The target is the CoA-binding domain-containing protein from Tremella mesenterica.

Target sequence: MSTQSDMLNPAMKSFILAPRFAVIGRILSDPTRFDNKVLRFYLSHSLPVTPIKPQSSPQTPSQISEETIEGLSVLSDIAQLGDITNTAISVIIRPDVGVPMIKRLFTGENQPWGVWFQPGAENEELDKFVKENKLEDKVIYGGPCILRS

Starting binder sequence: MSEEEREAEEKRPLYRFQLKLLKHFMDLVERKARDDPKIRRALRELKRLHRRFARDVRRNRAKPEDMRELADKLEILSGLAEEADERRRAAEGQ

In silico complex, binder last:
Amino acid sequence: MSTQSDMLNPAMKSFILAPRFAVIGRILSDPTRFDNKVLRFYLSHSLPVTPIKPQSSPQTPSQISEETIEGLSVLSDIAQLGDITNTAISVIIRPDVGVPMIKRLFTGENQPWGVWFQPGAENEELDKFVKENKLEDKVIYGGPCILRS
Amino acid sequence: MSEEEREAEEKRPLYRFQLKLLKHFMDLVERKARDDPKIRRALRELKRLHRRFARDVRRNRAKPEDMRELADKLEILSGLAEEADERRRAAEGQ
């Protein structure tokens, strides 16, 4: 069985051809952090991108939904995306947060265009989920980093 | 400026993004299949086509069907590289 770091993934074609993007990150607003750098990578190419910052505290439930980052309105939940089937999602957040979010998304009515877990955002639970549900054509994981050219 | 040139100019940021992703994925294929001469030969040809498309982007002559062709060829080549890597690991690990 291949390790996650060794997989060449058929989802690469899907991501190259995606019409719009989303970035799931923990902070997203700090320009020294990888999640912000990925967001700005999309913006530097004038690509439509939506930042998604999962809510960190139930005691401030509206705070994330009113925030702007890099001039963009921020969503607190991926379920709030209006056009998920045309959206390729970059995941830059701890696996214990990001993997359940993506799993819930794939159990919904509409499937995302593609998903790319950046290094550090993936785990064995994700690998099992992708293989059991035959999602190798939609999910990039196992080490590829979007910012490495 | 022709209609075709105007369309290519408008899509230039998208094409530059796609070129960067193609380059990244070709580098991954190269690392995975560096010892397979058939795959290396096909990869050299894909790199040549990538350079041609990059030139077309700079000159506002890029066409979306050319980008799709590159993506299709990359998908085929990455599948072959994965198969070659599986054969190599099987020979080494057992």

All structures and effects on binding here are computational predictions, not measurements.

## Trial 1

Problem: The binder's Phe25 rests against target Met12, Ile16 and Trp116, while its Arg89 makes no lasting contact. Do Phe25Ile and Arg89Phe give better predicted affinity than the starting design, our incumbent?

Solution: No, predicted affinity is far poorer, and the incumbent stays. The variant cannot be placed confidently on the target. Isoleucine may fill this hydrophobic patch less well in the starting arrangement, but the two replacements cannot be judged separately.

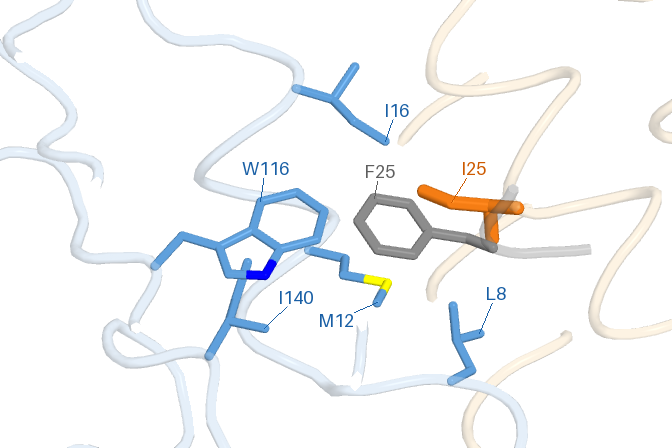
Phe25Ile, with the old side chain gray, the new one orange, and target residues including Met12, Ile16 and Trp116 blue. Only one of the repeated predictions is pictured each time, with dashes for its possible hydrogen bonds; only those that persist from model to model count as bonds in the text.

## Trial 2

Problem: Binder Leu22 and Phe25 both touch target Ile16, and binder Glu82 hydrogen-bonds to the backbone of target Leu8. With Leu22Phe, Phe25Glu and Glu82Thr, would the modelled complex be more or less stable?

Solution: Much less stable, by prediction, with no reliable binding arrangement. A charged carboxylate is costly to bury among hydrophobic side chains, which makes Glu25 a plausible cause, though either companion could contribute.

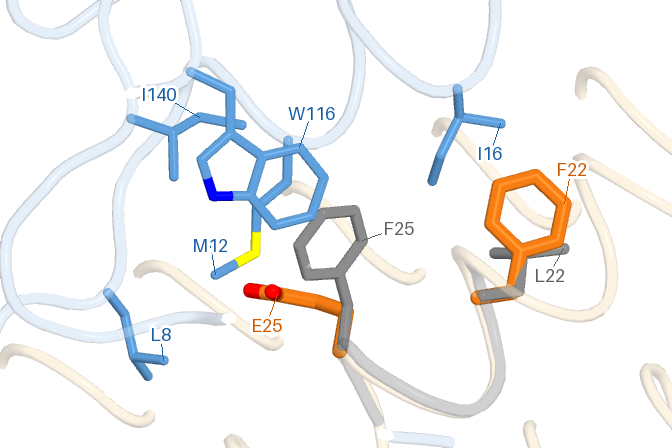
Phe25Glu and Leu22Phe, overlaid on the earlier pose, near target Met12, Ile16 and Trp116.

## Trial 3

Problem: On the binder's first helix, Leu21 meets target Ile16 and Trp116, while Lys32 touches target Leu8 and hydrogen-bonds to the backbone of Asp6. Is it true that Leu21Asn and Lys32Arg would leave predicted binding unaffected?

Solution: No, predicted binding drops sharply, and the binder's placement becomes uncertain. Arginine preserves the positive charge, so suspicion falls more on asparagine, which brings a polar amide to a nonpolar surface.

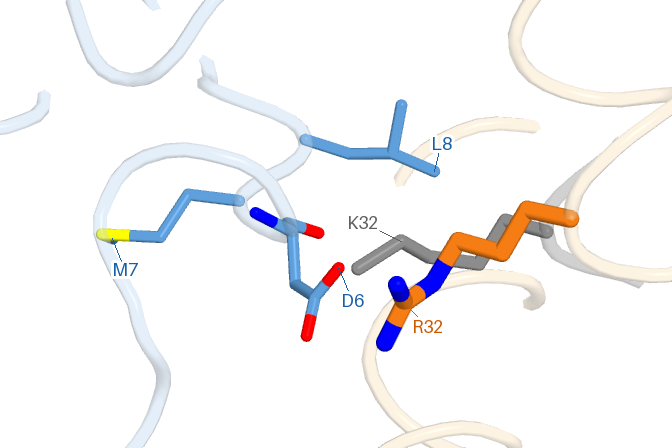
Lys32Arg, overlaid on the earlier pose, near target Asp6, Met7 and Leu8.

## Trial 4

Problem: Binder Phe17 sits among target Phe21, Phe41, Tyr42, His45 and Leu47, while binder Leu28 only grazes target Leu8 and Met12. Is predicted binding worse or better with Phe17Ile and Leu28Tyr?

Solution: It is predicted to be far worse. No dependable complex emerges to show why. Isoleucine may fit the aromatic cluster poorly, or the bulky tyrosine may crowd its neighbours.

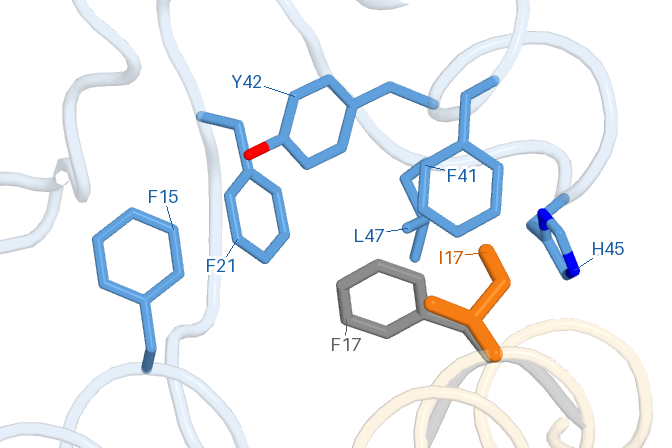
Phe17Ile, overlaid on the earlier pose, among target Phe21, Phe41, Tyr42, His45 and Leu47.

## Trial 5

Problem: Binder Leu21 contacts target Ile16 and Trp116. On the binder's third helix, Glu75 forms a salt bridge with target Lys13, and Arg89 has no steady partner. Is it correct that a variant with Leu21Val, Glu75Lys and Arg89Asp outperforms the incumbent in predicted binding?

Solution: No, it is computed to underperform by a wide margin and finds no convincing pose. Lys75 would probably repel target Lys13, and the shorter valine may lose hydrophobic contact.

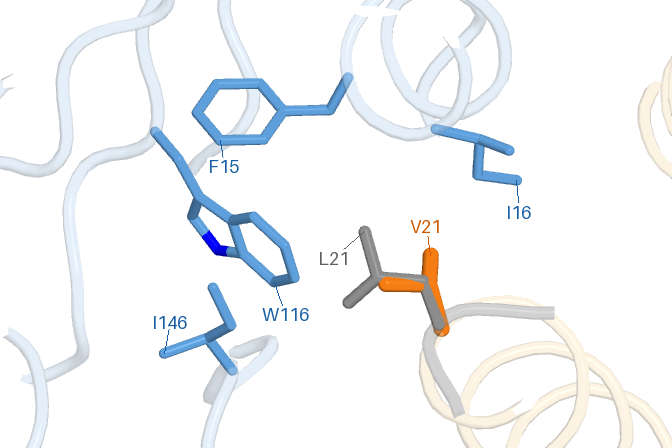
Leu21Val, overlaid on the earlier pose, near target Phe15, Ile16 and Trp116.

## Trial 6

Problem: Consider again binder Leu21, against target Ile16 and Trp116, and the binder's unengaged Arg89. Do Leu21Phe and Arg89Lys give better predicted affinity than the incumbent has?

Solution: No, predicted affinity is poorer. Phe21 keeps only target Ile16, and Lys89 brushes target Gln4. The binder shifts: its Gln18 gains hydrogen bonds to the target backbone, but its Phe17 loses target Phe21 and Tyr42, and its Lys20 leaves target His45. The larger ring may be pushing the helix out of place.

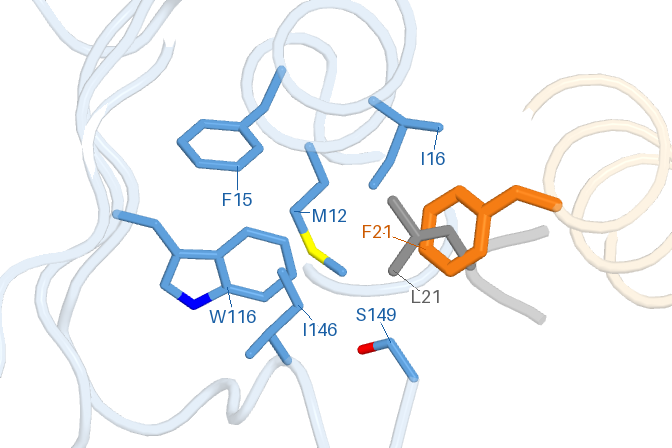
Leu21Phe near target Met12, Phe15, Ile16 and Trp116.

## Trial 7

Problem: Binder Pro13, on the first helix, touches target His45 and Ser46, and binder Ala71, on the third, touches target Leu17. With Pro13Ile and Ala71Leu, would the modelled complex be more or less stable?

Solution: It is predicted to be far more stable, and both replacements enter the new incumbent. Ile13 keeps target Ser46, while Leu71 spans target Lys13, Ile16 and Leu17. The pose shifts, bringing binder Phe17 to target Ile16 and binder Phe25 to target Met7 and Leu8, although binder Leu21 loses target Trp116. Leucine probably covers surface that alanine cannot reach, and removing proline may steady the helix. Neither can be credited alone.

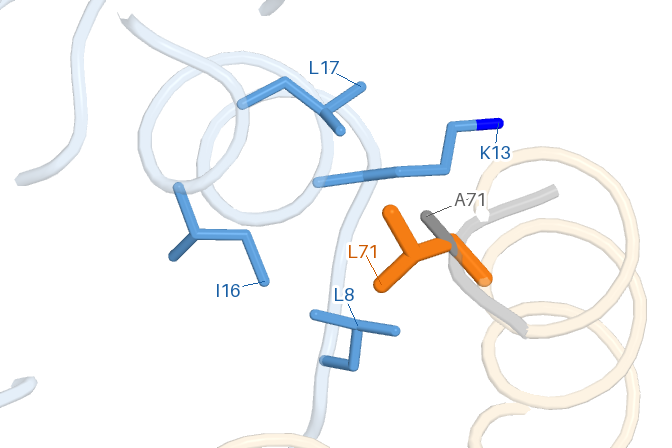
Ala71Leu near target Leu8, Lys13, Ile16 and Leu17.

## Trial 8

Problem: Binder Phe17 now contacts target Ile16, Phe41, His45 and Leu47, and binder Phe25 contacts target Met7, Leu8 and Met12. Is it true that Phe17Ser and Phe25Ile would leave predicted binding unaffected?

Solution: Yes, predicted binding is essentially unaffected, and the incumbent stays. Ser17 makes only glancing contacts, but the binder moves so that Ile25 meets target Met12, Ile16 and Trp116, and its Leu21 reaches target Phe15 and Phe21. This repacking may offset the lost rings. Recall that Phe25Ile was part of a large loss in trial 1, so context seems to matter.

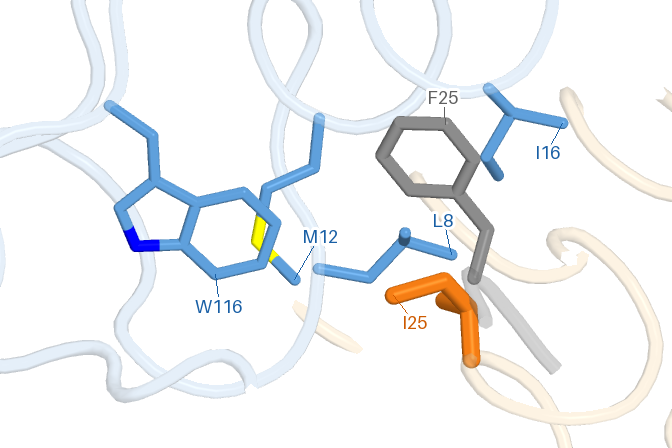
Phe25Ile, with the old binder overlaid on the new pose, near target Met12, Ile16 and Trp116.

## Trial 9

Problem: Binder Leu21 touches target Ile16 and Ser149, Phe25 lies against target Met7, Leu8 and Met12, and Ala81 just reaches target Met7. Is predicted binding worse or better with Leu21Met, Phe25Leu and Ala81Asp?

Solution: Far worse in the prediction, with no trustworthy placement. The first two replacements remain hydrophobic but may have unsuitable shapes, or aspartate's charge may be unwelcome beside target Met7.

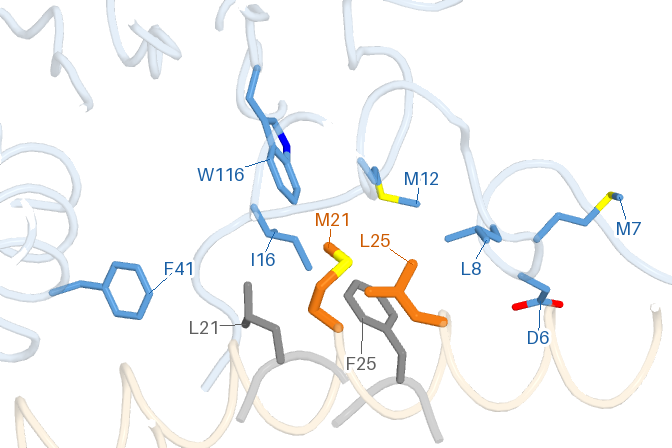
Phe25Leu and Leu21Met near target Met7, Leu8, Met12 and Ile16.

## Trial 10

Problem: Binder Arg68 has no consistent contact, while binder Asp72 forms a salt bridge with target Lys13. Is it correct that the variant with Arg68Met and Asp72Glu outperforms the incumbent in predicted binding?

Solution: No, it is expected to underperform badly, and its pose is unresolved. Glutamate keeps the charge and Arg68 had no steady partner to lose, so the contacts do not explain this result.

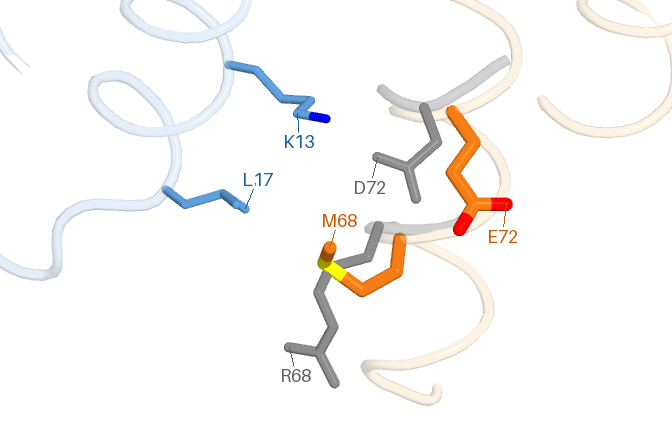
Asp72Glu and Arg68Met, overlaid on the earlier pose, near target Lys13 and Leu17.

## Trial 11

Problem: Binder Phe17 nestles among target Ile16, Phe41, His45 and Leu47, and binder Leu28 lies on target Asp6 and Met7. Do Phe17Tyr and Leu28Glu improve predicted affinity over the incumbent?

Solution: No, predicted affinity is much poorer. Tyr17 keeps most of the same partners, trading target Ile16 for Phe21. Glu28 retains only target Met7, and binder Leu14 loses target Pro19. Repulsion between Glu28 and target Asp6 is a reasonable inference, though burying tyrosine's hydroxyl could also cost something.

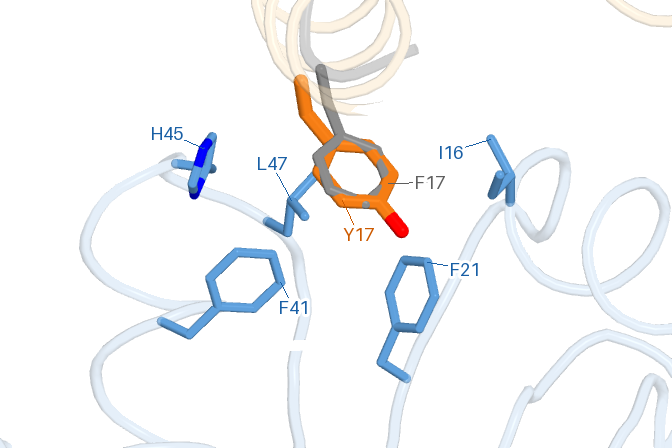
Phe17Tyr among target Ile16, Phe21, Phe41, His45 and Leu47.

## Trial 12

Problem: Binder Lys32 leans on target Met7, and binder Leu74 on target Leu8. With Lys32Ile and Leu74Ile, would the modelled complex be more or less stable?

Solution: Its computed stability falls steeply, and no clear pose remains. Isoleucine branches close to the backbone, so it may suit these helical positions less well or fail to reach the target's loop.

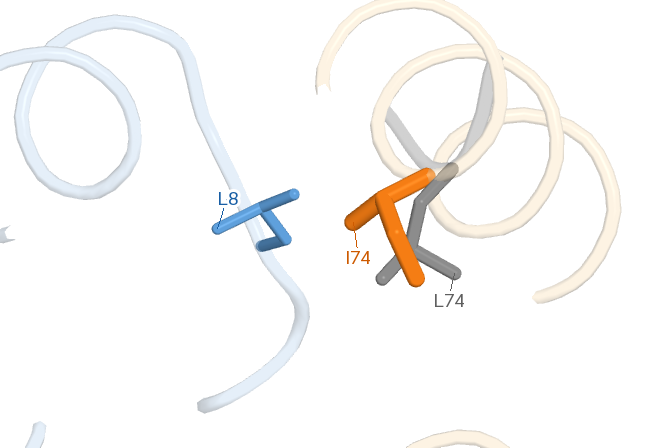
Leu74Ile, overlaid on the earlier pose, beside target Leu8.

## Trial 13

Problem: Along the binder's first helix, Leu14 touches target Pro19, Lys20 touches target His45, and Leu28 touches target Asp6 and Met7. Is it true that Leu14Arg, Lys20Phe and Leu28Lys would leave predicted binding unaffected?

Solution: No, predicted binding rises, and all three join the incumbent. Arg14 keeps target Pro19, and Phe20 covers target Phe41 as well as His45, though binder Phe17 loses target Ile16. Lys28 touches target Met7 and Ser149 and makes both a salt bridge and a backbone hydrogen bond with Asp6. Added aromatic packing and complementary charge probably help. The charge argument fits the loss seen with Glu28, but neither trial isolates that position.

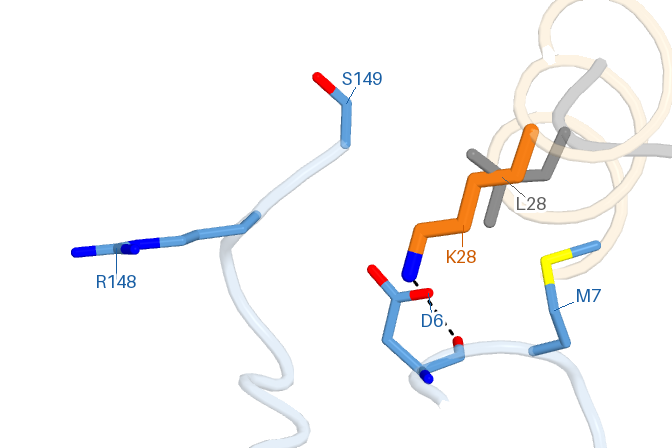
Leu28Lys near target Asp6, Met7, Arg148 and Ser149.

## Trial 14

Problem: Binder Ile13 touches target Ser46, Gln18 hydrogen-bonds to the backbone of target Ile16, and Leu71 covers target Lys13, Ile16 and Leu17. Is predicted binding worse or better with Ile13Gln, Gln18Leu and Leu71Gln?

Solution: Predicted binding is far worse, and the binder has no well-defined position. The chemistry is reversed at all three sites: two hydrophobic side chains turn polar, and a hydrogen-bonding amide disappears. Any of these could contribute.

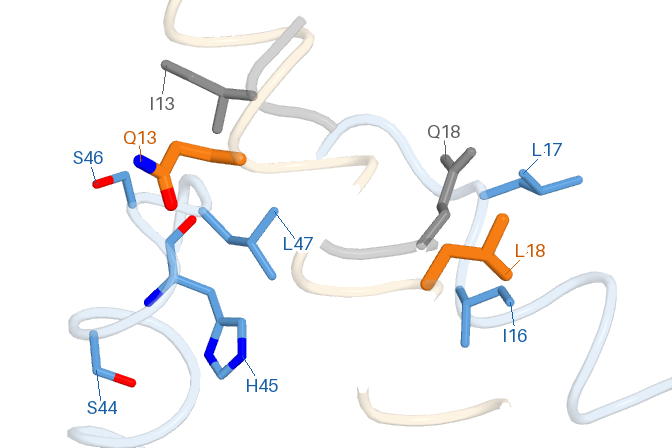
Ile13Gln and Gln18Leu near target Ile16, Leu17, His45 and Ser46.

## Trial 15

Problem: Binder Gln18 touches target Leu17 while bonding to the Ile16 backbone, and binder Phe25 sits on target Met7, Leu8 and Met12. Is it correct that the variant with Gln18Leu and Phe25Tyr outperforms the incumbent in predicted binding?

Solution: No, it is predicted to fall far short. The binder adopts a different pose, with Leu18 on target Leu8 and Tyr25 on target Pro144. Losing the hydrogen bond, adding a hydroxyl to a hydrophobic patch, or both may disfavor the earlier arrangement.

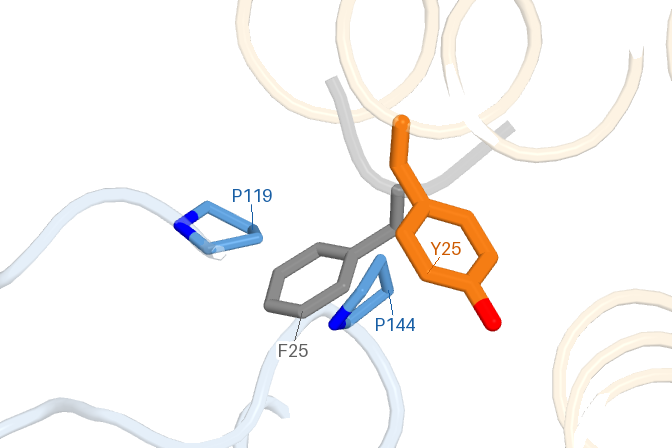
Phe25Tyr, with the old binder overlaid on the new pose, near target Pro119 and Pro144.

## Trial 16

Problem: Binder Phe17 contacts target Phe21, Phe41, His45 and Leu47. Binder Glu75 touches target Asn9 and Pro10 and pairs with Lys13, while binder Glu82 hydrogen-bonds to target Ser5. Do Phe17Leu, Glu75Phe and Glu82Gln give better predicted affinity than the incumbent has?

Solution: No, predicted affinity is far poorer. Leu17 keeps the same partners, Gln82 keeps the hydrogen bond and adds target Met7, and Phe75 adds target Leu8. The salt bridge from position 75 is gone, however, and may be worth more than the extra packing. Leucine may also fill the aromatic site less fully.

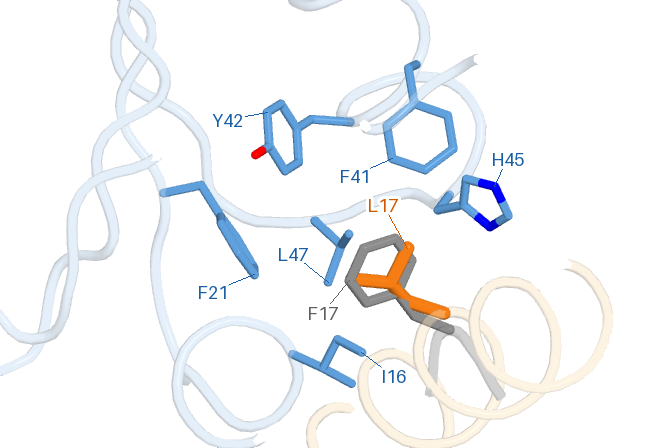
Phe17Leu among target Phe21, Phe41, His45 and Leu47.

## The resulting design

The best design comes from trial 13 and carries Pro13Ile, Leu14Arg, Lys20Phe, Leu28Lys and Ala71Leu. It is predicted to bind far better than the starting design, with a confidently modelled interface.

Final binder sequence: MSEEEREAEEKRIRYRFQLFLLKHFMDKVERKARDDPKIRRALRELKRLHRRFARDVRRNRAKPEDMRELLDKLEILSGLAEEADERRRAAEGQ

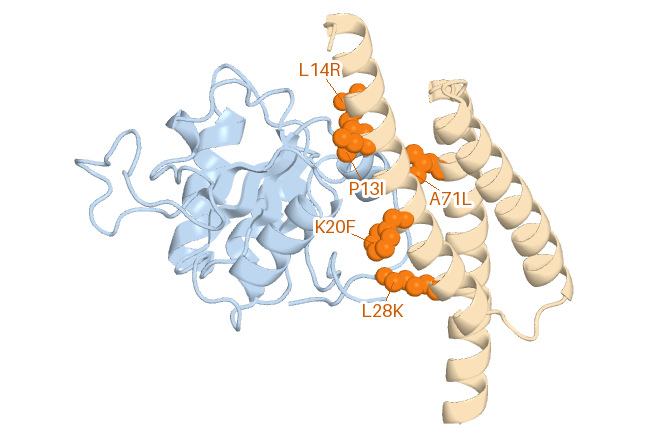
The final complex, with the target pale blue, the binder pale orange, and side chains that differ from the start as orange spheres.

## What this target wants

On the binder's first helix, the predictions favor phenylalanines at 17 and 20 against target Phe41 and His45, leucine at 21 against target Ile16, and phenylalanine at 25 against target Met7, Leu8 and Met12. Ile13 and Arg14 flank this hydrophobic face. Polar groups are favored where they have partners: Gln18 at the backbone of target Ile16, and Lys28 at target Asp6.

On the third helix, they favor leucine at 71 over target Ile16 and Leu17, leucine at 74 beside target Leu8, and the acidic pair Asp72 and Glu75 around target Lys13.

They disfavor variants that put like charges beside target Asp6 or Lys13, add polar groups at binder positions 21, 25 or 71, or give up the Gln18 hydrogen bond or the Glu75 salt bridge. Even conservative replacements appear in large predicted losses, while the rings at 17 and 25 prove dispensable in one shifted pose. Because every trial combines replacements, each preference for a single position remains an inference.